Designing a minibinder against a bacterial glycosyl transferase

The target is a glycosyl transferase from Pseudomonadota, a member of the enzyme class that attaches sugars to other molecules.

Target sequence: MKILHVFETMPGGPATYFNEIVPSQISALGADNVRVIVPDAHVAFLKNTPSSSIATFVRRKRLTSLPALARAVLNEVKVFKPDLVHAHSTLAGGIVRVINAMPGKFPPVVYCPHGWVFDMETLGYFRHPARWAERILSPFADKIVAISGYEYEQGLKAGIPAKRMVVIENGISSQLPAVTPTEWADARTKVLFVGRLDWQKGVDILLRAAAELKDEAVFRVIGAHVTTKNDLTDALPANVELLGWRSSEDITGQMAVCDVVAMPSRWEGFGLVALEAMRSRKPVIASAVGGLQSVVSDEKTGLLFPPGDHKALAAAIASRSSEDWAQMGAAGYVRFVERYRSERTVEELMQLYRRVVDDWPVEKRRIA

The starting binder has 72 residues: DFILLLAAFFFFYLAVRSGDPKLRDYYFKLFKKTLSKFLKAQGVDDEELKETDKDLDDFYDEYKDYIDDDFD

Predicted structure:
């Protein structure tokens, strides 16, 4: 089975998803049977991927990049002869589905939005045309992969037929990264935050909660891209330590010694940090937003609180003993093993690909 | 501006639906012309417009070869 992956952009979530999934597909199928189209400027984001599996196009501004992407898709279909095309995110998904709608034989198409564009608050009133475009294009993907139950329900509300969609949840490797030895000795509740220090991740909500918990909790904050430390240090509570950017090994070490991981995000697509916490047997206190509502089992593997509500976050942190946090962490690990391993994501994708290819009519197949 | 984009989509639709190579070439030229006016109205500079036009021609040439191979 030959698989062509198509990406218009790689930094952030797409790179994370790619690196959890596609190297495993290469290992299972062989490098000659998996190819990825990516922007030339984004090749460095791909890990464990032979150069022979990589096809590029020149990236410009997003709209003016689309003809070069479209040409790359046609060329790779012609020369690589994939059995299936898996398009990732809105713009690549749009281009692949438009080409599939055009005359000519084209391979079966799997489309993963990686978060619907019409759920983005920053689009404002353009959310409505985006919703219609996704609905109109839905017949030109044989299957649409929703990364969570939440994303699936939003697709239904947008008018995308249930028969076109399948839920295949994101995952991370079951293998824990190498652990940097870490110490955190304190009688108070040890709360870890991991993420960018920005409005989306809600570090300001965490700091407000921390100011109310000086006798009950201590906080460590791991994050990149603090553009002005002065903005945070002006109001930094005494029970908060900023650790800056840390490696995966360092993050795993901090998770091993914390009591709970806090995710006070204002919005999240899936929330991979929650999976890392669960893999480390740590409970998650999370905003009830997006995919976090599916990942965190409220009152069982962690606690959900209303987004933006620092008082609810503080109350949640203070609500449990160390033993209760440990019990929730153990339950989170069981949930992770059952549902959120990337090995399961890879297996489910491969099963989907086989079903889509096996059901594909012979008369639609491109002649080799 | 929005009317230009709609017109470009319509010409693209006519091009891909045309069985006659001459009509297909004609509608594709109209598509490019209309899209270029839209992109210029969006602030795309002349250098990027030229590169986009070339990329569209390269895509169209690839597509023509693609459908010829498919229907032989």

The site comprises a target helix bearing Pro67, Ala70, Arg71, Leu74 and Lys78, together with loops containing Arg60 to Thr64, Met102 to Phe106, and Arg366. The binder meets it mainly through its third helix. Each variant is made from the working design, the best so far, and compared with it. All structures and effects are computed, and none has been confirmed by experiment.

1. V44E replaces a binder loop valine that rests against the target's Thr64. The variant ranks higher and becomes the working design. Glu44 keeps that contact and adds a salt bridge to the target's Lys61, a likely source of the gain. Nearby, the target's Arg60 switches its salt bridge from binder Glu51 to Glu48.

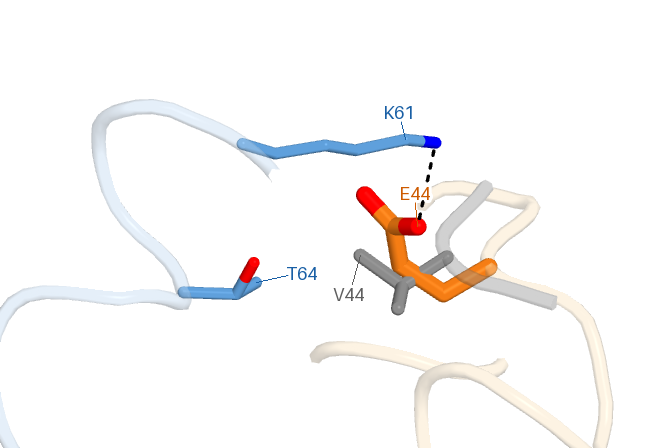
V44E beside the target's Lys61 and Thr64, with the old side chain in gray, the new one in orange and target residues in blue. These views use one predicted model apiece and draw its polar contacts as dashes; only those that persist from model to model count as bonds in the text.

2. Y66R alters a third-helix tyrosine that contacts the target's Leu74, Val77 and Gly104 and hydrogen-bonds to Arg366 and the Lys105 backbone. The mutation is predicted to be severely damaging, leaving no reliable binding arrangement. Arginine probably cannot substitute for the ring, and it brings positive charge to an already basic region.

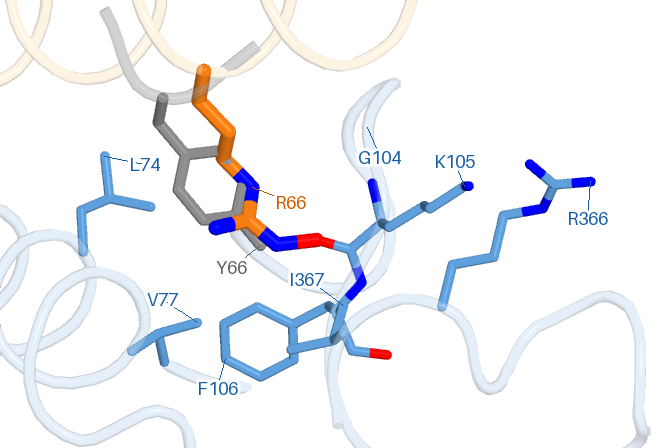
Y66R with target residues including Leu74, Val77, Lys105 and Arg366.

3. E51W puts tryptophan in place of a third-helix glutamate lying against the target's Arg60. The variant ranks far lower, and its placement is uncertain. Either the bulky ring or the loss of negative charge could be responsible.

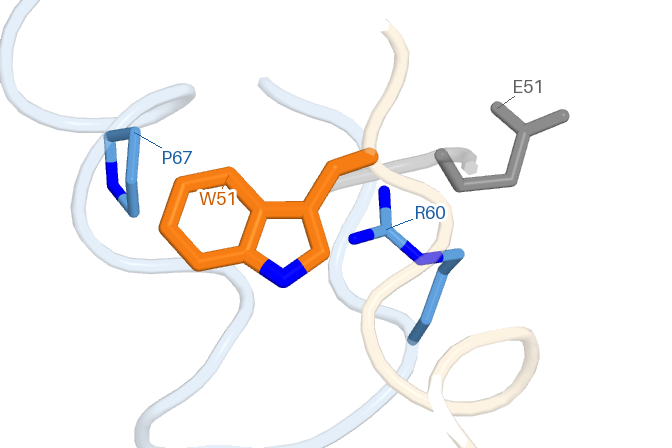
E51W, laid onto the earlier design's pose, with the target's Arg60 and Pro67.

4. E51I exchanges the same glutamate, next to the target's Arg60, for isoleucine. This is expected to be a much weaker binder, again without a dependable pose. Since two differently sized hydrophobic residues fare badly, the acid probably matters even without a direct salt bridge.

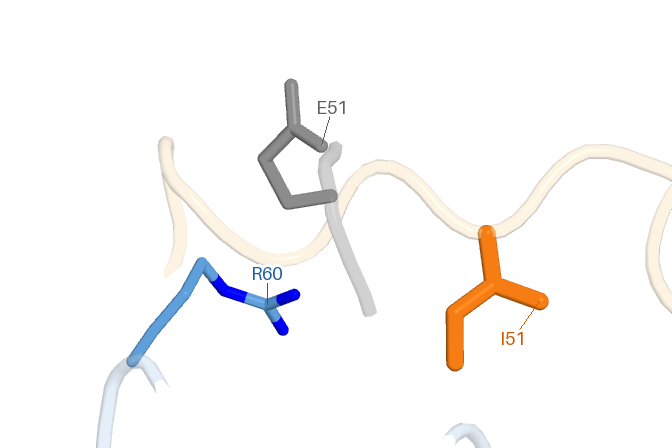
E51I beside the target's Arg60.

5. F12Y/D58I changes a first-helix phenylalanine touching the target's Met102 and a third-helix aspartate touching its Arg71. The modelled interface deteriorates sharply, and the binder cannot be placed with confidence. A hydroxyl near the methionine or a branched side chain near the arginine may be unfavorable, but the effects cannot be separated.

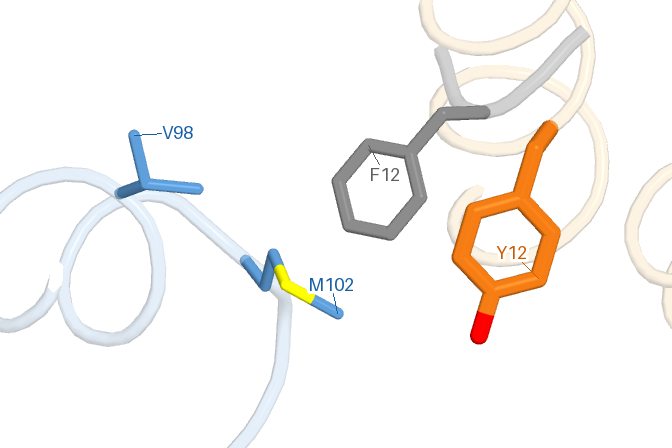
F12Y with the target's Val98 and Met102.

6. F59I/D65Y alters two third-helix residues: Phe59, which nestles among the target's Ala70, Arg71, Leu74 and Met102, and Asp65, which grazes its Lys78. The pair ranks far lower and yields no trustworthy complex. Removing the well-surrounded ring is a plausible cause, although losing an acid near lysine may contribute.

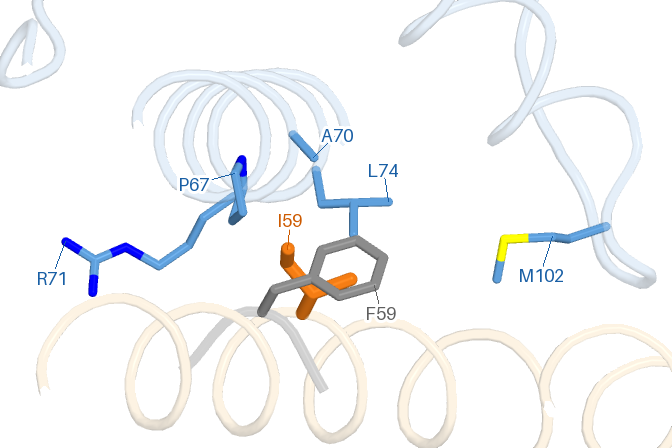
F59I among the target's Pro67, Ala70, Arg71, Leu74 and Met102.

7. V16Y enlarges a first-helix valine in contact with the target's Met102. A weaker binder is expected. Tyr16 reaches both Met102 and Pro103, and binder Tyr66 gains contact with the target's Lys78, so the contacts do not explain the decline.

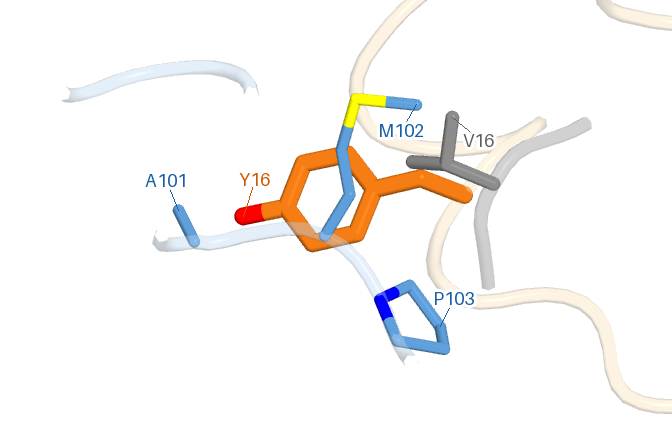
V16Y with the target's Ala101, Met102 and Pro103.

8. Y63V shortens a third-helix tyrosine that touches the target's Leu74 and Met102 and hydrogen-bonds to the Pro103 backbone. The prediction is strongly damaging, with no well-defined pose. Valine is probably too short to span this surface, and it has no hydroxyl.

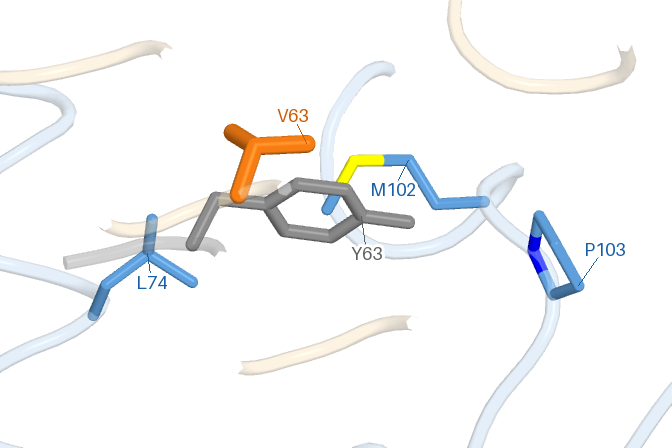
Y63V with the target's Leu74, Met102 and Pro103.

9. D70S changes a binder loop aspartate that lies against the target's Gly104, hydrogen-bonds to the Lys105 backbone and forms a salt bridge with Arg366. The variant ranks lower. Ser70 only brushes the target, while binder Tyr66 loses a hydrogen bond to Arg366 and Asp69 its salt bridge to Lys78. The charge seems to help secure this end of the interface.

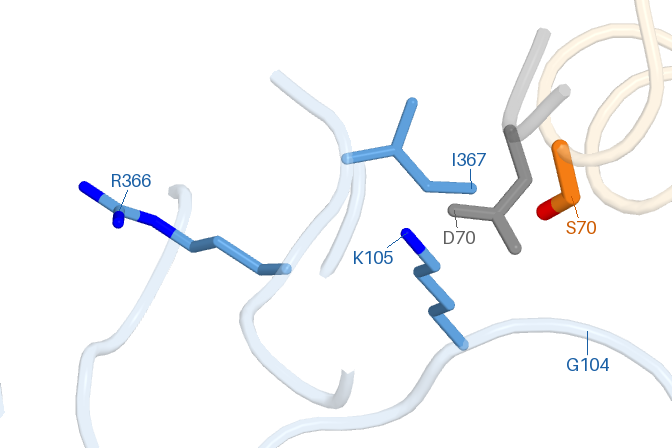
D70S with the target's Gly104, Lys105, Arg366 and Ile367.

10. E48D removes one methylene from a third-helix glutamate that forms a salt bridge with the target's Arg60 and a hydrogen bond with Thr64. The modelled interface deteriorates greatly. Asp48 pairs with the target's Lys61 instead, and binder Glu62 loses contact with Leu74 and Asn75. With charge unchanged, the result suggests that reach is important here.

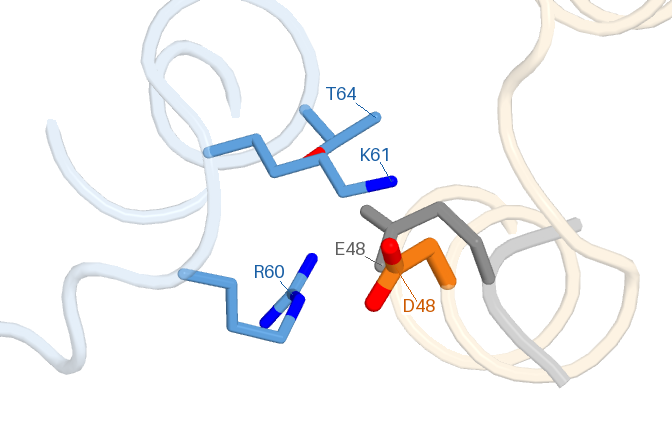
E48D with the target's Arg60, Lys61 and Thr64.

11. F59L substitutes leucine for the binder ring seated among the target's Ala70, Arg71, Leu74 and Met102. Predicted binding is far weaker, and no convincing pose emerges. This single mutation suggests that the hollow needs a broad aromatic surface, consistent with the earlier isoleucine variant.

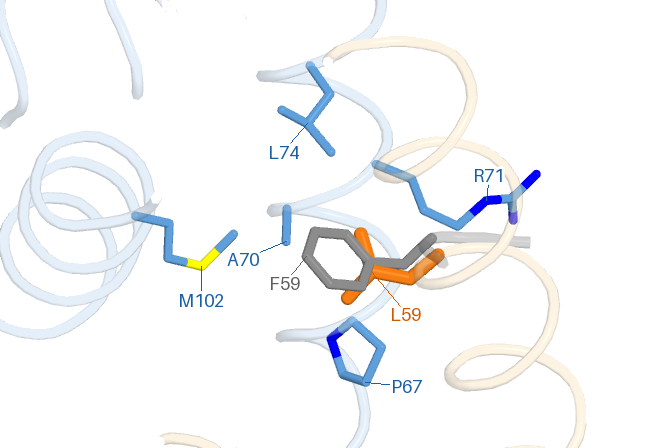
F59L among the target's Pro67, Ala70, Arg71, Leu74 and Met102.

12. E62L replaces a third-helix glutamate lying across the target's Arg71, Leu74 and Asn75. The mutation is predicted to be advantageous and joins the working design. Leu62 keeps all three neighbors, probably suiting Leu74 and the arginine's hydrocarbon stem better than a carboxylate does. Binder Asp55 gains contact with the target's Pro67 and Ala68, and Phe59 with Ile99, although Tyr66 and Asp69 lose some interactions.

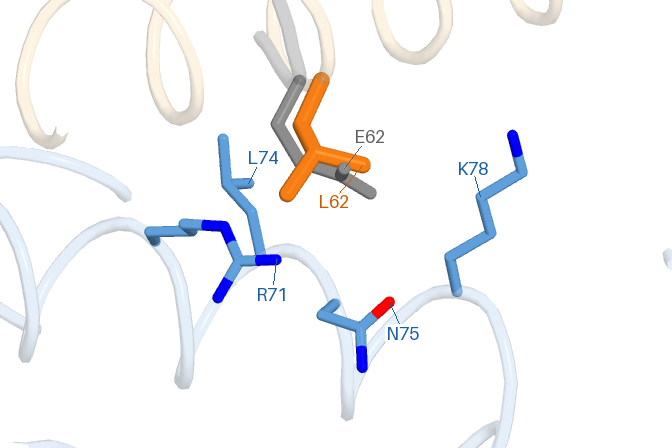
E62L with the target's Arg71, Leu74, Asn75 and Lys78.

13. Y63N places asparagine at the binder tyrosine that contacts the target's Leu74, Met102 and Pro103 backbone. It ranks far lower, with the binder's position unresolved. Neither a small polar residue nor a small hydrophobic one has served here, pointing to the ring's size and reach.

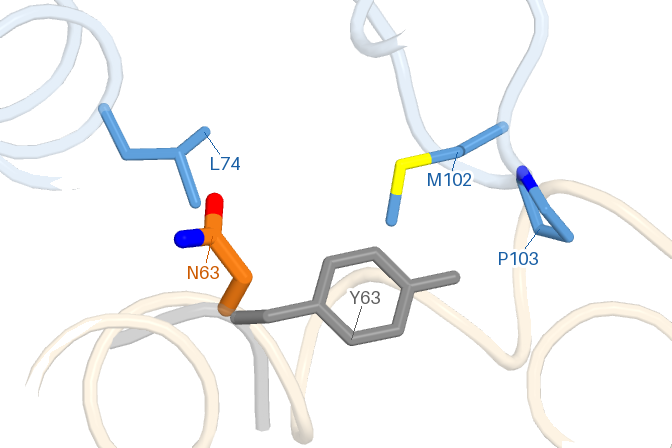
Y63N, laid onto the earlier design's pose, with the target's Leu74, Met102 and Pro103.

14. D65E lengthens a third-helix aspartate that now forms a salt bridge with the target's Lys78. The modelled interface improves, and the mutation is kept. Glu65 retains the bridge and also lies along the lysine, which may explain the benefit. At the target's Pro103, binder Ile67 gains a contact while Tyr63 loses its hydrogen bond.

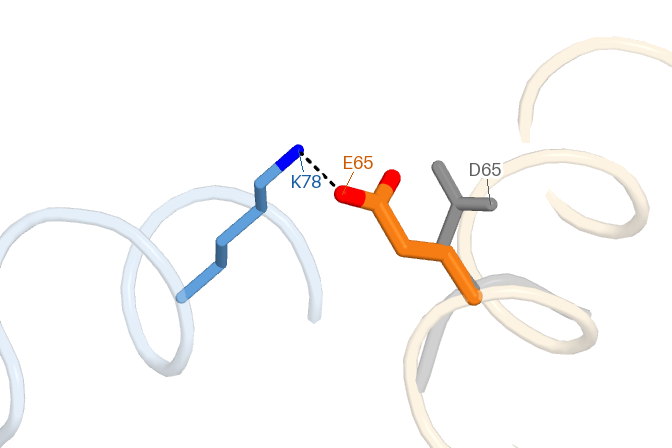
D65E beside the target's Lys78.

15. T52M/D58G changes two third-helix residues: Thr52, hydrogen-bonded to the backbone of the target's Thr64, and Asp58, which touches its Arg71. The variant is expected to be a stronger binder, and both mutations are carried forward. Met52 rests on Thr64 and Pro67 of the target, while Gly58 scarcely meets Arg71. Added hydrophobic contact is a reasonable explanation, but neither mutation is tested alone.

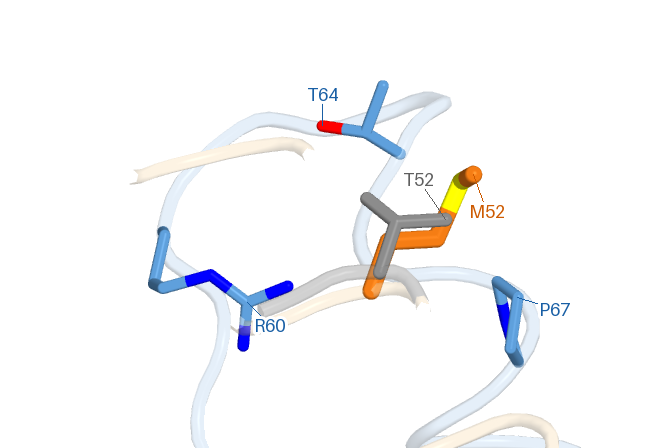
T52M with the target's Arg60, Thr64 and Pro67.

16. L39I/K54F alters a second-helix leucine and a third-helix lysine that lightly touch the target's Thr64 and Arg71, respectively. The pair ranks lower. Ile39 sits more closely against Thr64 as binder Glu44 loses contact with it, and Phe54 remains peripheral. The isoleucine may simply displace an existing contact, though either mutation could be responsible.

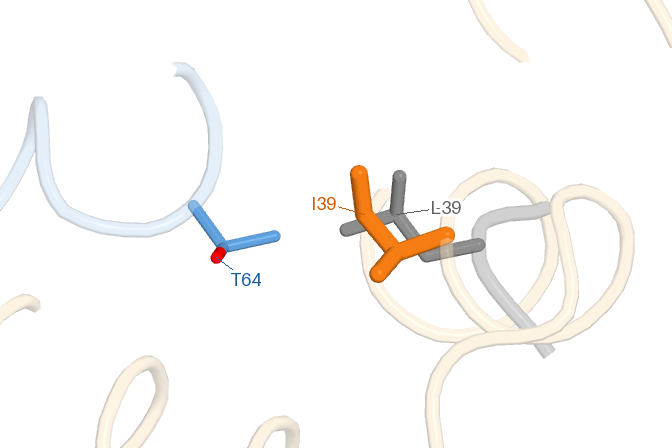
L39I beside the target's Thr64.

17. E44L/L62M replaces the binder glutamate paired with the target's Lys61 and the leucine lying across its Arg71, Leu74 and Asn75. Together they are predicted to be highly damaging. Met62 keeps the same neighbors, whereas Leu44 touches only Thr64, and binder Glu48 cedes its Arg60 salt bridge to Glu51. This undoes the charge pairing established by V44E, a likely cause, although methionine's share is unknown.

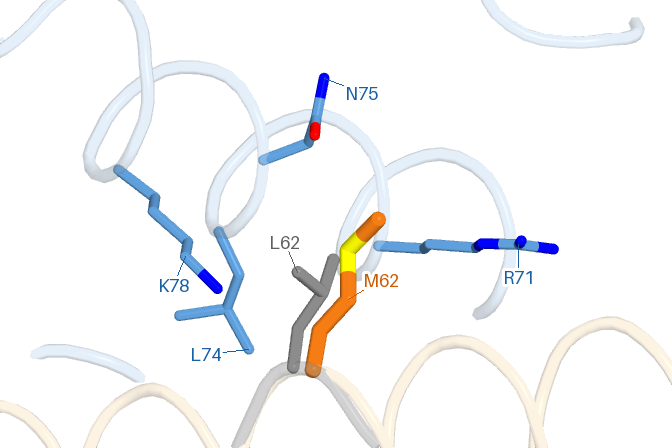
L62M with the target's Arg71, Leu74, Asn75 and Lys78.

The best design is variant 15, which carries V44E/T52M/D58G/E62L/D65E. It ranks far above the starting binder, and its interface is predicted with confidence.

Final sequence: DFILLLAAFFFFYLAVRSGDPKLRDYYFKLFKKTLSKFLKAQGEDDEELKEMDKDLDGFYDLYKEYIDDDFD

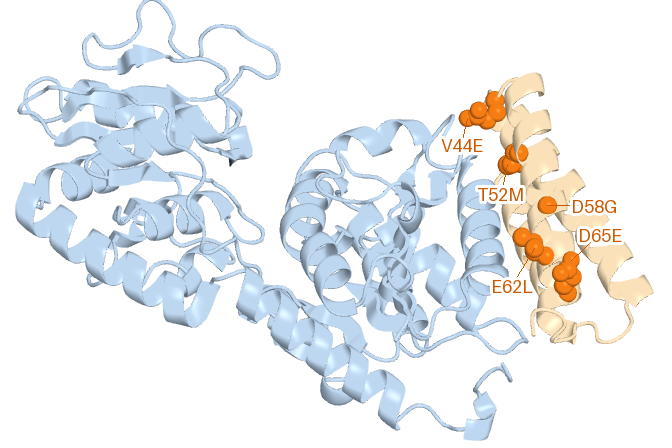
The whole final complex, with the target in pale blue, the binder in pale orange and side chains that differ from the start as orange spheres.

For this target, the predictions favor a hydrophobic center flanked by acids. The center uses binder Phe59, Tyr63 and Tyr66 to cover the surface running from the target's Leu74 and Met102 toward Arg366. Leucine suits binder position 62, and methionine at 52 is favored at least in combination with Gly58. At one end, glutamates at binder positions 44, 48 and 51 face the target's Arg60 and Lys61. At the other, Glu65 pairs with the target's Lys78, and aspartate is preferred to serine at binder position 70, near Arg366.

The predictions argue against replacing the three central rings with smaller or charged side chains, shortening Glu48, making position 51 hydrophobic or enlarging Val16 to tyrosine. An acid appears most useful when it sits by a basic target residue and has the length to engage it, while the face of the target's Leu74 is better met by nonpolar side chains.